The target was a DUF1540 domain-containing protein.

Target sequence: MTTSTEMPTVAECTVTGCSYNHDGCHAYAITVSGENGSADCGTFVPLNTKGGLDRVVAQVGACSRADCTYNSSLECTASGVRVGPGSGGHAANCLTYTPR

Starting minibinder sequence: PSAEEALFAFARELERTRDVRRARRRARRIARRYSGRSRRLLRTAMDQIVAFFASGASSDEDLARIIEDGLYFLRQ

The two are predicted to dock like this:
């Protein structure tokens, strides 16, 4: 692994109920987690107000889904990720997650 | 401690230690002390701070904005 630590961006988020989502994700970074074959956006905030940072492109800061083909040492190697509505009681999922 | 106090303490310790791997583990353990919305919001806020340091960022202004955003959500 090289010493460069560029994080992939959140290229798209369609979870409109997230407080970070106003024309895309305005979190500094997201953390992907979850169990049993799902990959959840653990950064989702379901408040009735909007927040986040106005001048950043959200990145994928960490991912605990070590079974994902894009995961290397708990870091995402995809060029960008998509986040969308979740299922099974989760509000938001990483749609780029691809289990081995 | 309150979720807000926990967030401040977490940020201060990570700023001091700069040990991102340890901070990721501590964030998980700290969040487990809380439940419901507070657990989620606190975990999210701590993760933002970890990502800031993991990316190699050093702007005091940007860090302050990240912390303020986390406190804003916790107060809702």
């Amino acid at each position: 692994m090289t010493t460069s630590t560029e994080m992939p961006t959140v290229a798209e988020c369609t979870v409109t109920g997230c407080s970070y989502n106003h024309d895309g994700c305005h979190a500094y970074a997201i953390t992907v987690s979850g169990e049993n074959g799902s990959a959840d956006c653990g950064t989702f905030v379901p408040l009735n107000t909007k927040g986040g940072l106005d001048r950043v492109v959200a990145q994928v800061g960490a991912c605990s889904r070590a079974d994902c083909t894009y995961n290397s040492s708990l870091e995402c190697t995809a060029s960008g990720v998509r986040v969308g509505p979740g299922s099974g009681g989760h509000a938001a999922n990483c749609l780029t997650y691809t289990p081995r | 401690p309150s979720a807000e106090e926990a967030l401040f303490a977490f940020a201060r310790e990570l700023e001091r230690t700069r040990d991102v791997r340890r901070a990721r583990r501590r964030a998980r353990r700290i969040a487990r002390r809380y439940s419901g919305r507070s657990r989620r919001l606190l975990r999210t806020a701590m993760d933002q701070i970890v990502a800031f340091f993991a990316s190699g960022a050093s702007s005091d202004e940007d860090l302050a904005r990240i912390i303020e955003d986390g406190l804003y959500f916790l107060r809702q």

Every structure and every effect on binding here was a model's plausible guess, and none was measured.

We began with R37W+I66Y+D69M, which was predicted to render the binder less potent than the starting design. On helix 4, Tyr66 added hydrogen bonds to the backbone of the target's His26 and Leu53, but Met69 could not keep the one Asp69 had made to the target's Gly52. On helix 3, Trp37 traded the target's Leu47 for Pro46. The new contacts apparently did not cover the losses, so we kept the starting design.

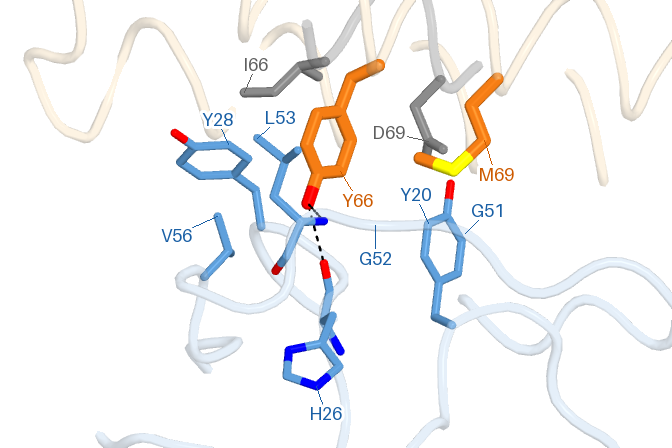
I66Y+D69M near the target's His26, Gly52 and Leu53, with old side chains gray, new ones orange and target residues blue. Here and below, any dashes link polar atoms that lie close in one sampled model; the text follows the consensus of the predictions, so the two can differ.

With L41F+Q48S, the modelled association deteriorated sharply. Both positions lay on helix 3, where Leu41 had rested against the target's Val45 and Leu47, and Gln48 had hydrogen-bonded to the backbone of its Tyr28 and Ala29. Serine was probably too short to do the same, but this discarded candidate could not be reliably placed on the target.

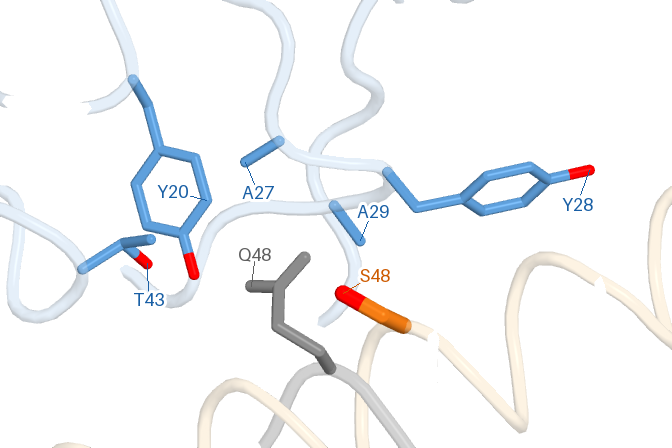
Q48S beside the target's Tyr20, Tyr28 and Ala29.

Next we assessed D47Y+Q48W, which fell far below the best design so far in predicted binding and was dropped. The binder's Asp47 had only grazed the target's Thr31, and again no trustworthy complex emerged. Two failures involving Gln48 suggested that its reach and polar amide mattered, although it was never mutated alone.

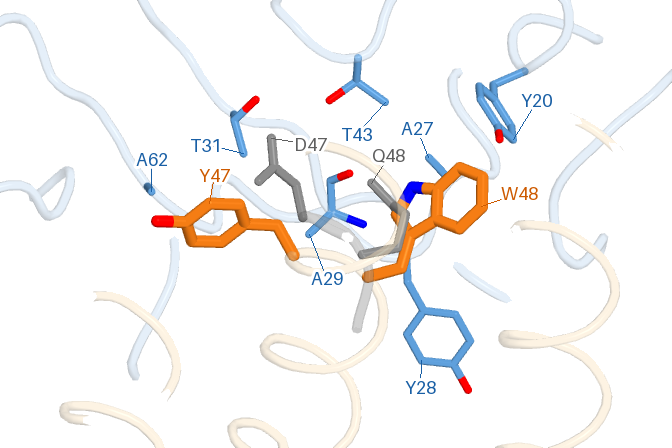
D47Y+Q48W near the target's Tyr28, Ala29 and Thr31.

There was reason to expect that S58A+R65N made binding stronger, and it became the best design so far. Loop position 58 had no lasting target contact either way, and Asn65 on helix 4 merely brushed the target's Leu53, much as arginine had. The binder's Gln48 now hydrogen-bonded to the target's Tyr20 instead of Ala29 and packed against Tyr28. The mutated residues' own contacts did not explain the gain.

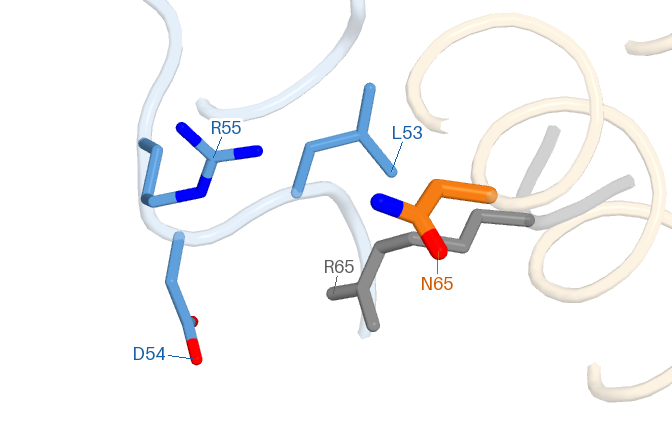
R65N beside the target's Leu53, Asp54 and Arg55.

N65L+Y72L, on helix 4, appeared in the model to render the binder less potent, and we set it aside. Leu65 settled against the target's Leu53. Leu72 still touched the target's Thr49 but lacked the hydroxyl through which tyrosine had hydrogen-bonded to it. That loss may have contributed, along with the binder's Gln48 letting go of the target's Tyr20.

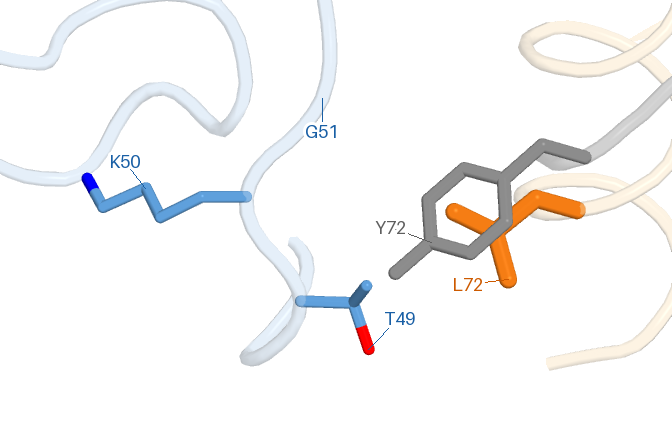
Y72L beside the target's Thr49.

With E61F+D62M, the predicted association fell off steeply, and we kept neither mutation. On helix 4, Glu61 had formed a salt bridge with the target's Arg55, while Asp62 had no consistent partner. Removing both acids plausibly spoiled the charge match, but the placement was too uncertain to tell.

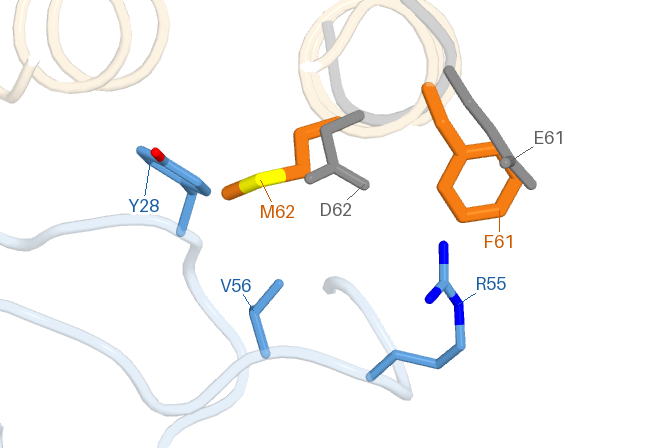
E61F+D62M, overlaid on the earlier design's pose, near the target's Tyr28 and Arg55.

When we assessed A51F+E61W, it underperformed the best design so far in the predictions and was discarded. On helix 3, Phe51 pressed against the target's Tyr28, Ala29, Gly61 and Ala62, where alanine had made only glancing contact. Trp61, however, gave up the salt bridge to the target's Arg55. Extra packing did not seem to compensate.

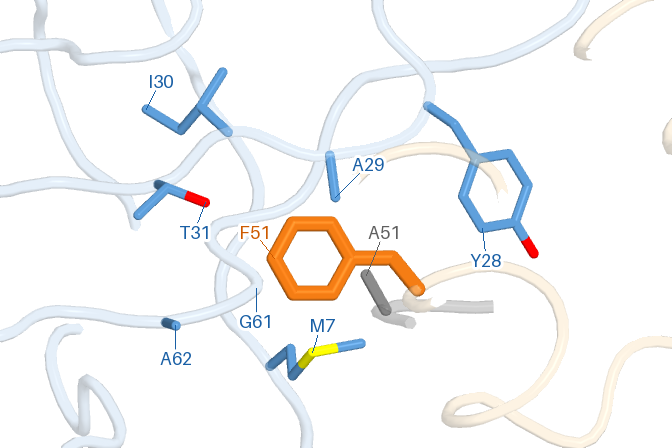
A51F among the target's Tyr28, Ala29, Gly61 and Ala62.

We had reason to expect stronger binding from F8L+T44A, and carried both mutations forward. Position 8, on helix 1, made no steady target contact before or after. Ala44 lay against the target's Thr43 as threonine had, and the binder's Gln48 gained packing on the target's Tyr20. Perhaps the smaller side chain let helix 3 sit more snugly, though an indirect effect of Leu8 remained possible.

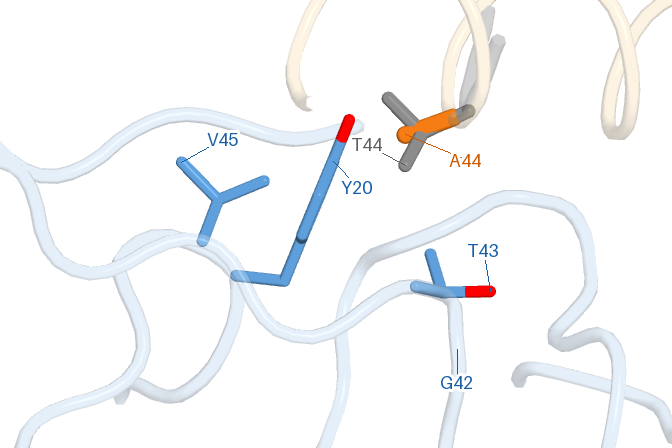
T44A near the target's Tyr20 and Thr43.

F53Y+A54D, on helix 3, was predicted to leave the binder far less potent, and was rejected. Position 53 stayed out of steady contact, but Asp54 put a negative charge close to the target's Glu75, where alanine had simply skimmed the target's Thr2. Repulsion between the acids was the likeliest explanation.

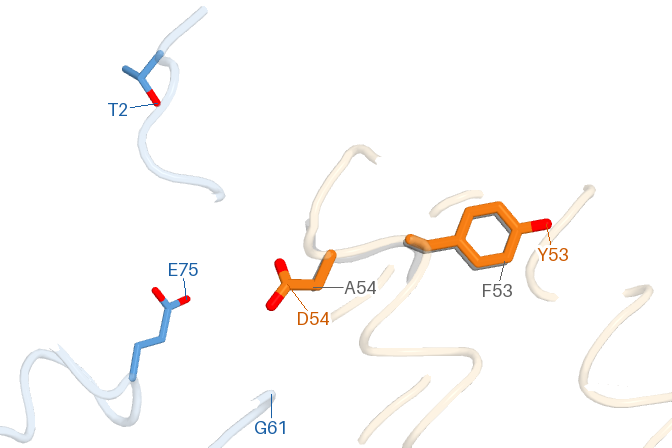
F53Y+A54D with the target's Thr2, Gly61 and Glu75.

With D47I+F52A+N65Q, the computed association seemed to deteriorate, so the best design so far stood. Ile47 packed against the target's Thr31, Gly61 and Ala62, Ala52 retained phenylalanine's contact with its Tyr28, and Gln65 reached its Leu53. But the binder shifted, and its Arg37 and Leu41 came off the target's Leu47, which may have cost more than the new packing returned.

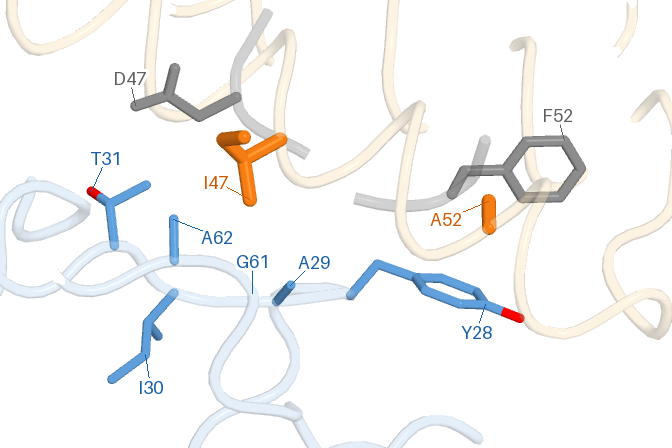
D47I+F52A near the target's Tyr28, Thr31, Gly61 and Ala62.

On assessment, R40A+F73M trailed the best design so far in predicted binding and went no further. Ala40, on helix 3, lost arginine's hydrogen bond to the backbone of the target's Phe44. Met73, on helix 4, kept the target's Tyr20 and Gly51 but lost Ser19 and Leu47, suggesting that a flexible chain covered this surface less well than a flat ring.

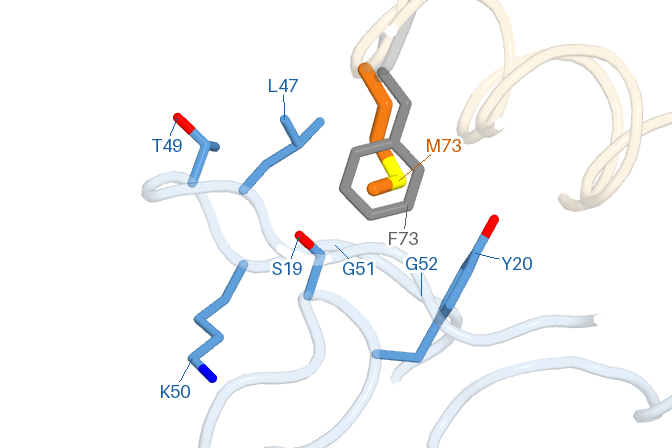
F73M among the target's Ser19, Tyr20, Leu47 and Gly51.

The model gave reason to expect weaker binding from F52L+D69E, which we also left behind. Leu52 still lay on the target's Tyr28, and Glu69 kept the backbone hydrogen bond to its Gly52, though it lost aspartate's packing on Leu53. Such modest contact changes did not clearly explain the result.

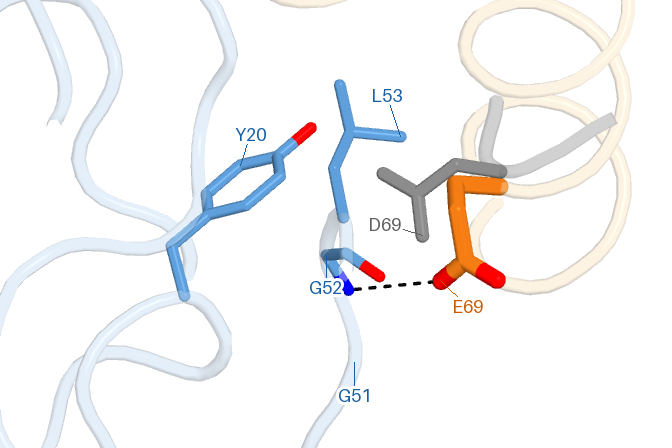
D69E near the target's Gly51, Gly52 and Leu53.

E61R+F73Y+Q76R rendered the binder much less potent in the prediction, and was not retained. Arg76, at the binder's end, lost glutamine's packing on the target's Leu47 and Thr49, while Tyr73 exchanged the target's Gly51 for Val45. Arg61 lost even glutamate's light contact with the target's Arg55, possibly because the two positive charges avoided each other.

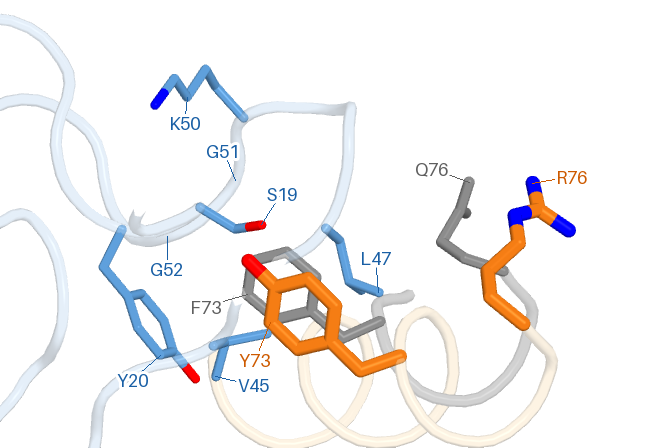
F73Y+Q76R near the target's Tyr20, Val45 and Leu47.

With A44T+Y72L, the modelled association worsened greatly, and both mutations were dropped. Leu72 again forfeited the hydrogen bond to the target's Thr49. The restored Thr44 touched the target's Tyr20 as well as Thr43, while the binder's Gln48 lost its hold on Tyr20. This fitted a preference for a small residue at 44, without proving it.

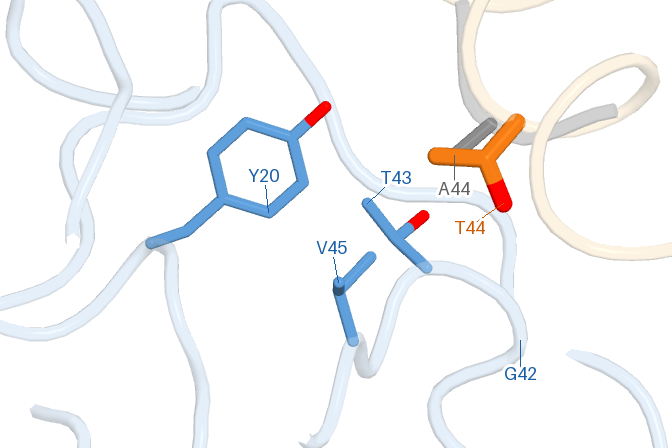
A44T near the target's Tyr20 and Thr43.

We assessed A51Q+N65Y, and its predicted binding lagged far behind the best design so far, which we kept. Gln51 left the target's Tyr28, where alanine had packed, for Ala29, Gly61 and a hydrogen bond to Gln59. Tyr65 leaned on the target's Leu53. These added contacts did not explain the drop, though both larger residues tried at 51 had now appeared in losing candidates.

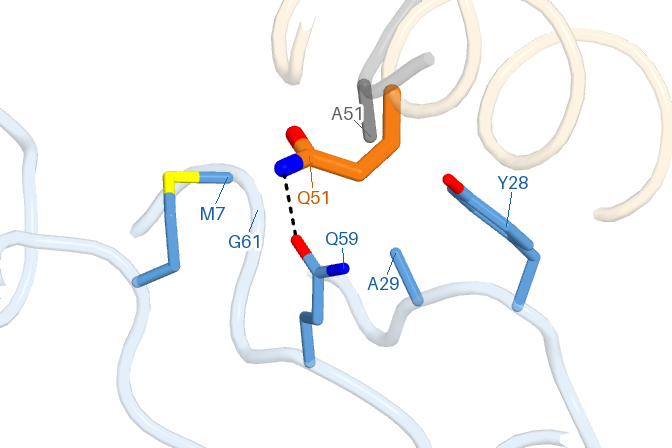
A51Q among the target's Tyr28, Ala29, Gln59 and Gly61.

There was reason to expect that R28F+D47I+F52A strengthened binding, and we adopted it. On helix 2, the binder's Arg28 had lacked a steady partner, whereas Phe28 spread across the target's Thr31, Ala62, Ser64 and Leu74. Ile47 packed on the same patch, Ala52 stayed on the target's Tyr28, and the binder's Arg24 engaged the target's Gly61, Ala62 and Leu74. The binder shifted away from the target's Leu47 on helix 3, as it had with D47I+F52A+N65Q. Comparing the two suggested that recruiting helix 2 through Phe28 made the shift worthwhile, although they also differed at 65.

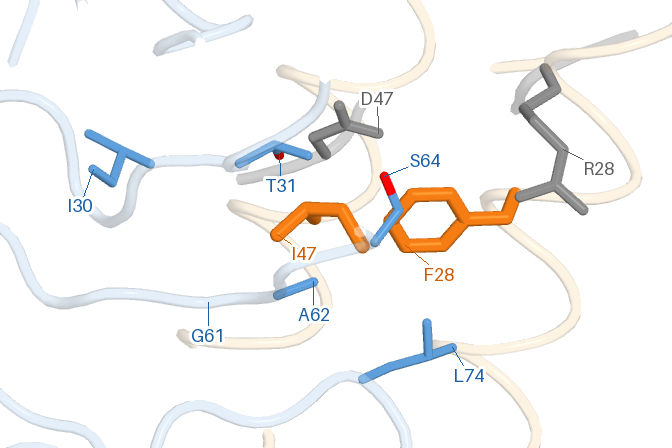
R28F+D47I against the target's Thr31, Gly61, Ala62, Ser64 and Leu74.

That candidate was the best overall, with a confidently modelled interface and predicted binding far better than at the start. It carried F8L+R28F+T44A+D47I+F52A+S58A+R65N.

Final sequence: PSAEEALLAFARELERTRDVRRARRRAFRIARRYSGRSRRLLRAAMIQIVAAFASGAASDEDLANIIEDGLYFLRQ

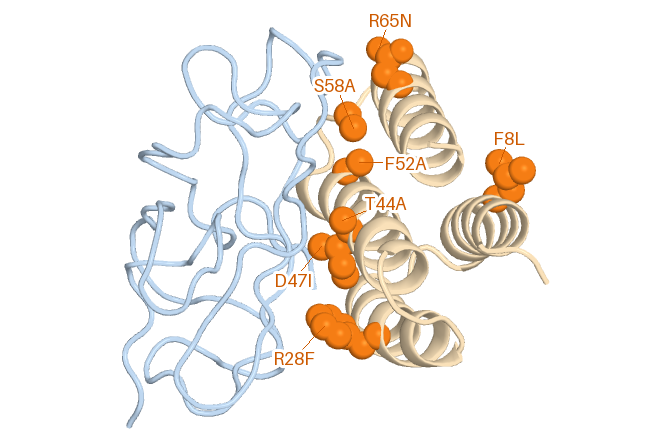
The whole final complex, with the target pale blue, the binder pale orange and side chains that differ from the start as orange spheres.

So what did this target want? The predictions favored hydrophobic cover for its loop patch around Thr31, Ala62 and Leu74, supplied by an aromatic at binder position 28 together with isoleucine at 47. Beside them, the binder's Arg24 formed a salt bridge with the target's Glu75. Along helix 3, they favored small residues at 44 and 51 around Gln48, which hydrogen-bonded to the target's Tyr20 and the backbone of Tyr28. Alanine at 52 served in the company of Phe28. Elsewhere they favored keeping the binder's Arg40 and Asp69 for the backbone of the target's Phe44 and Gly52, Tyr72 for its Thr49, Phe73 for its Tyr20 and Leu47, and acids at 61 and 62 near its Arg55.

Since mutations always came in groups, each preference remained an inference. The predictions argued against an acid at binder position 54 near the target's Glu75, against replacing Gln48, and against enlarging 51 or 65 merely to add contact, especially while giving up a hydrogen bond or salt bridge elsewhere.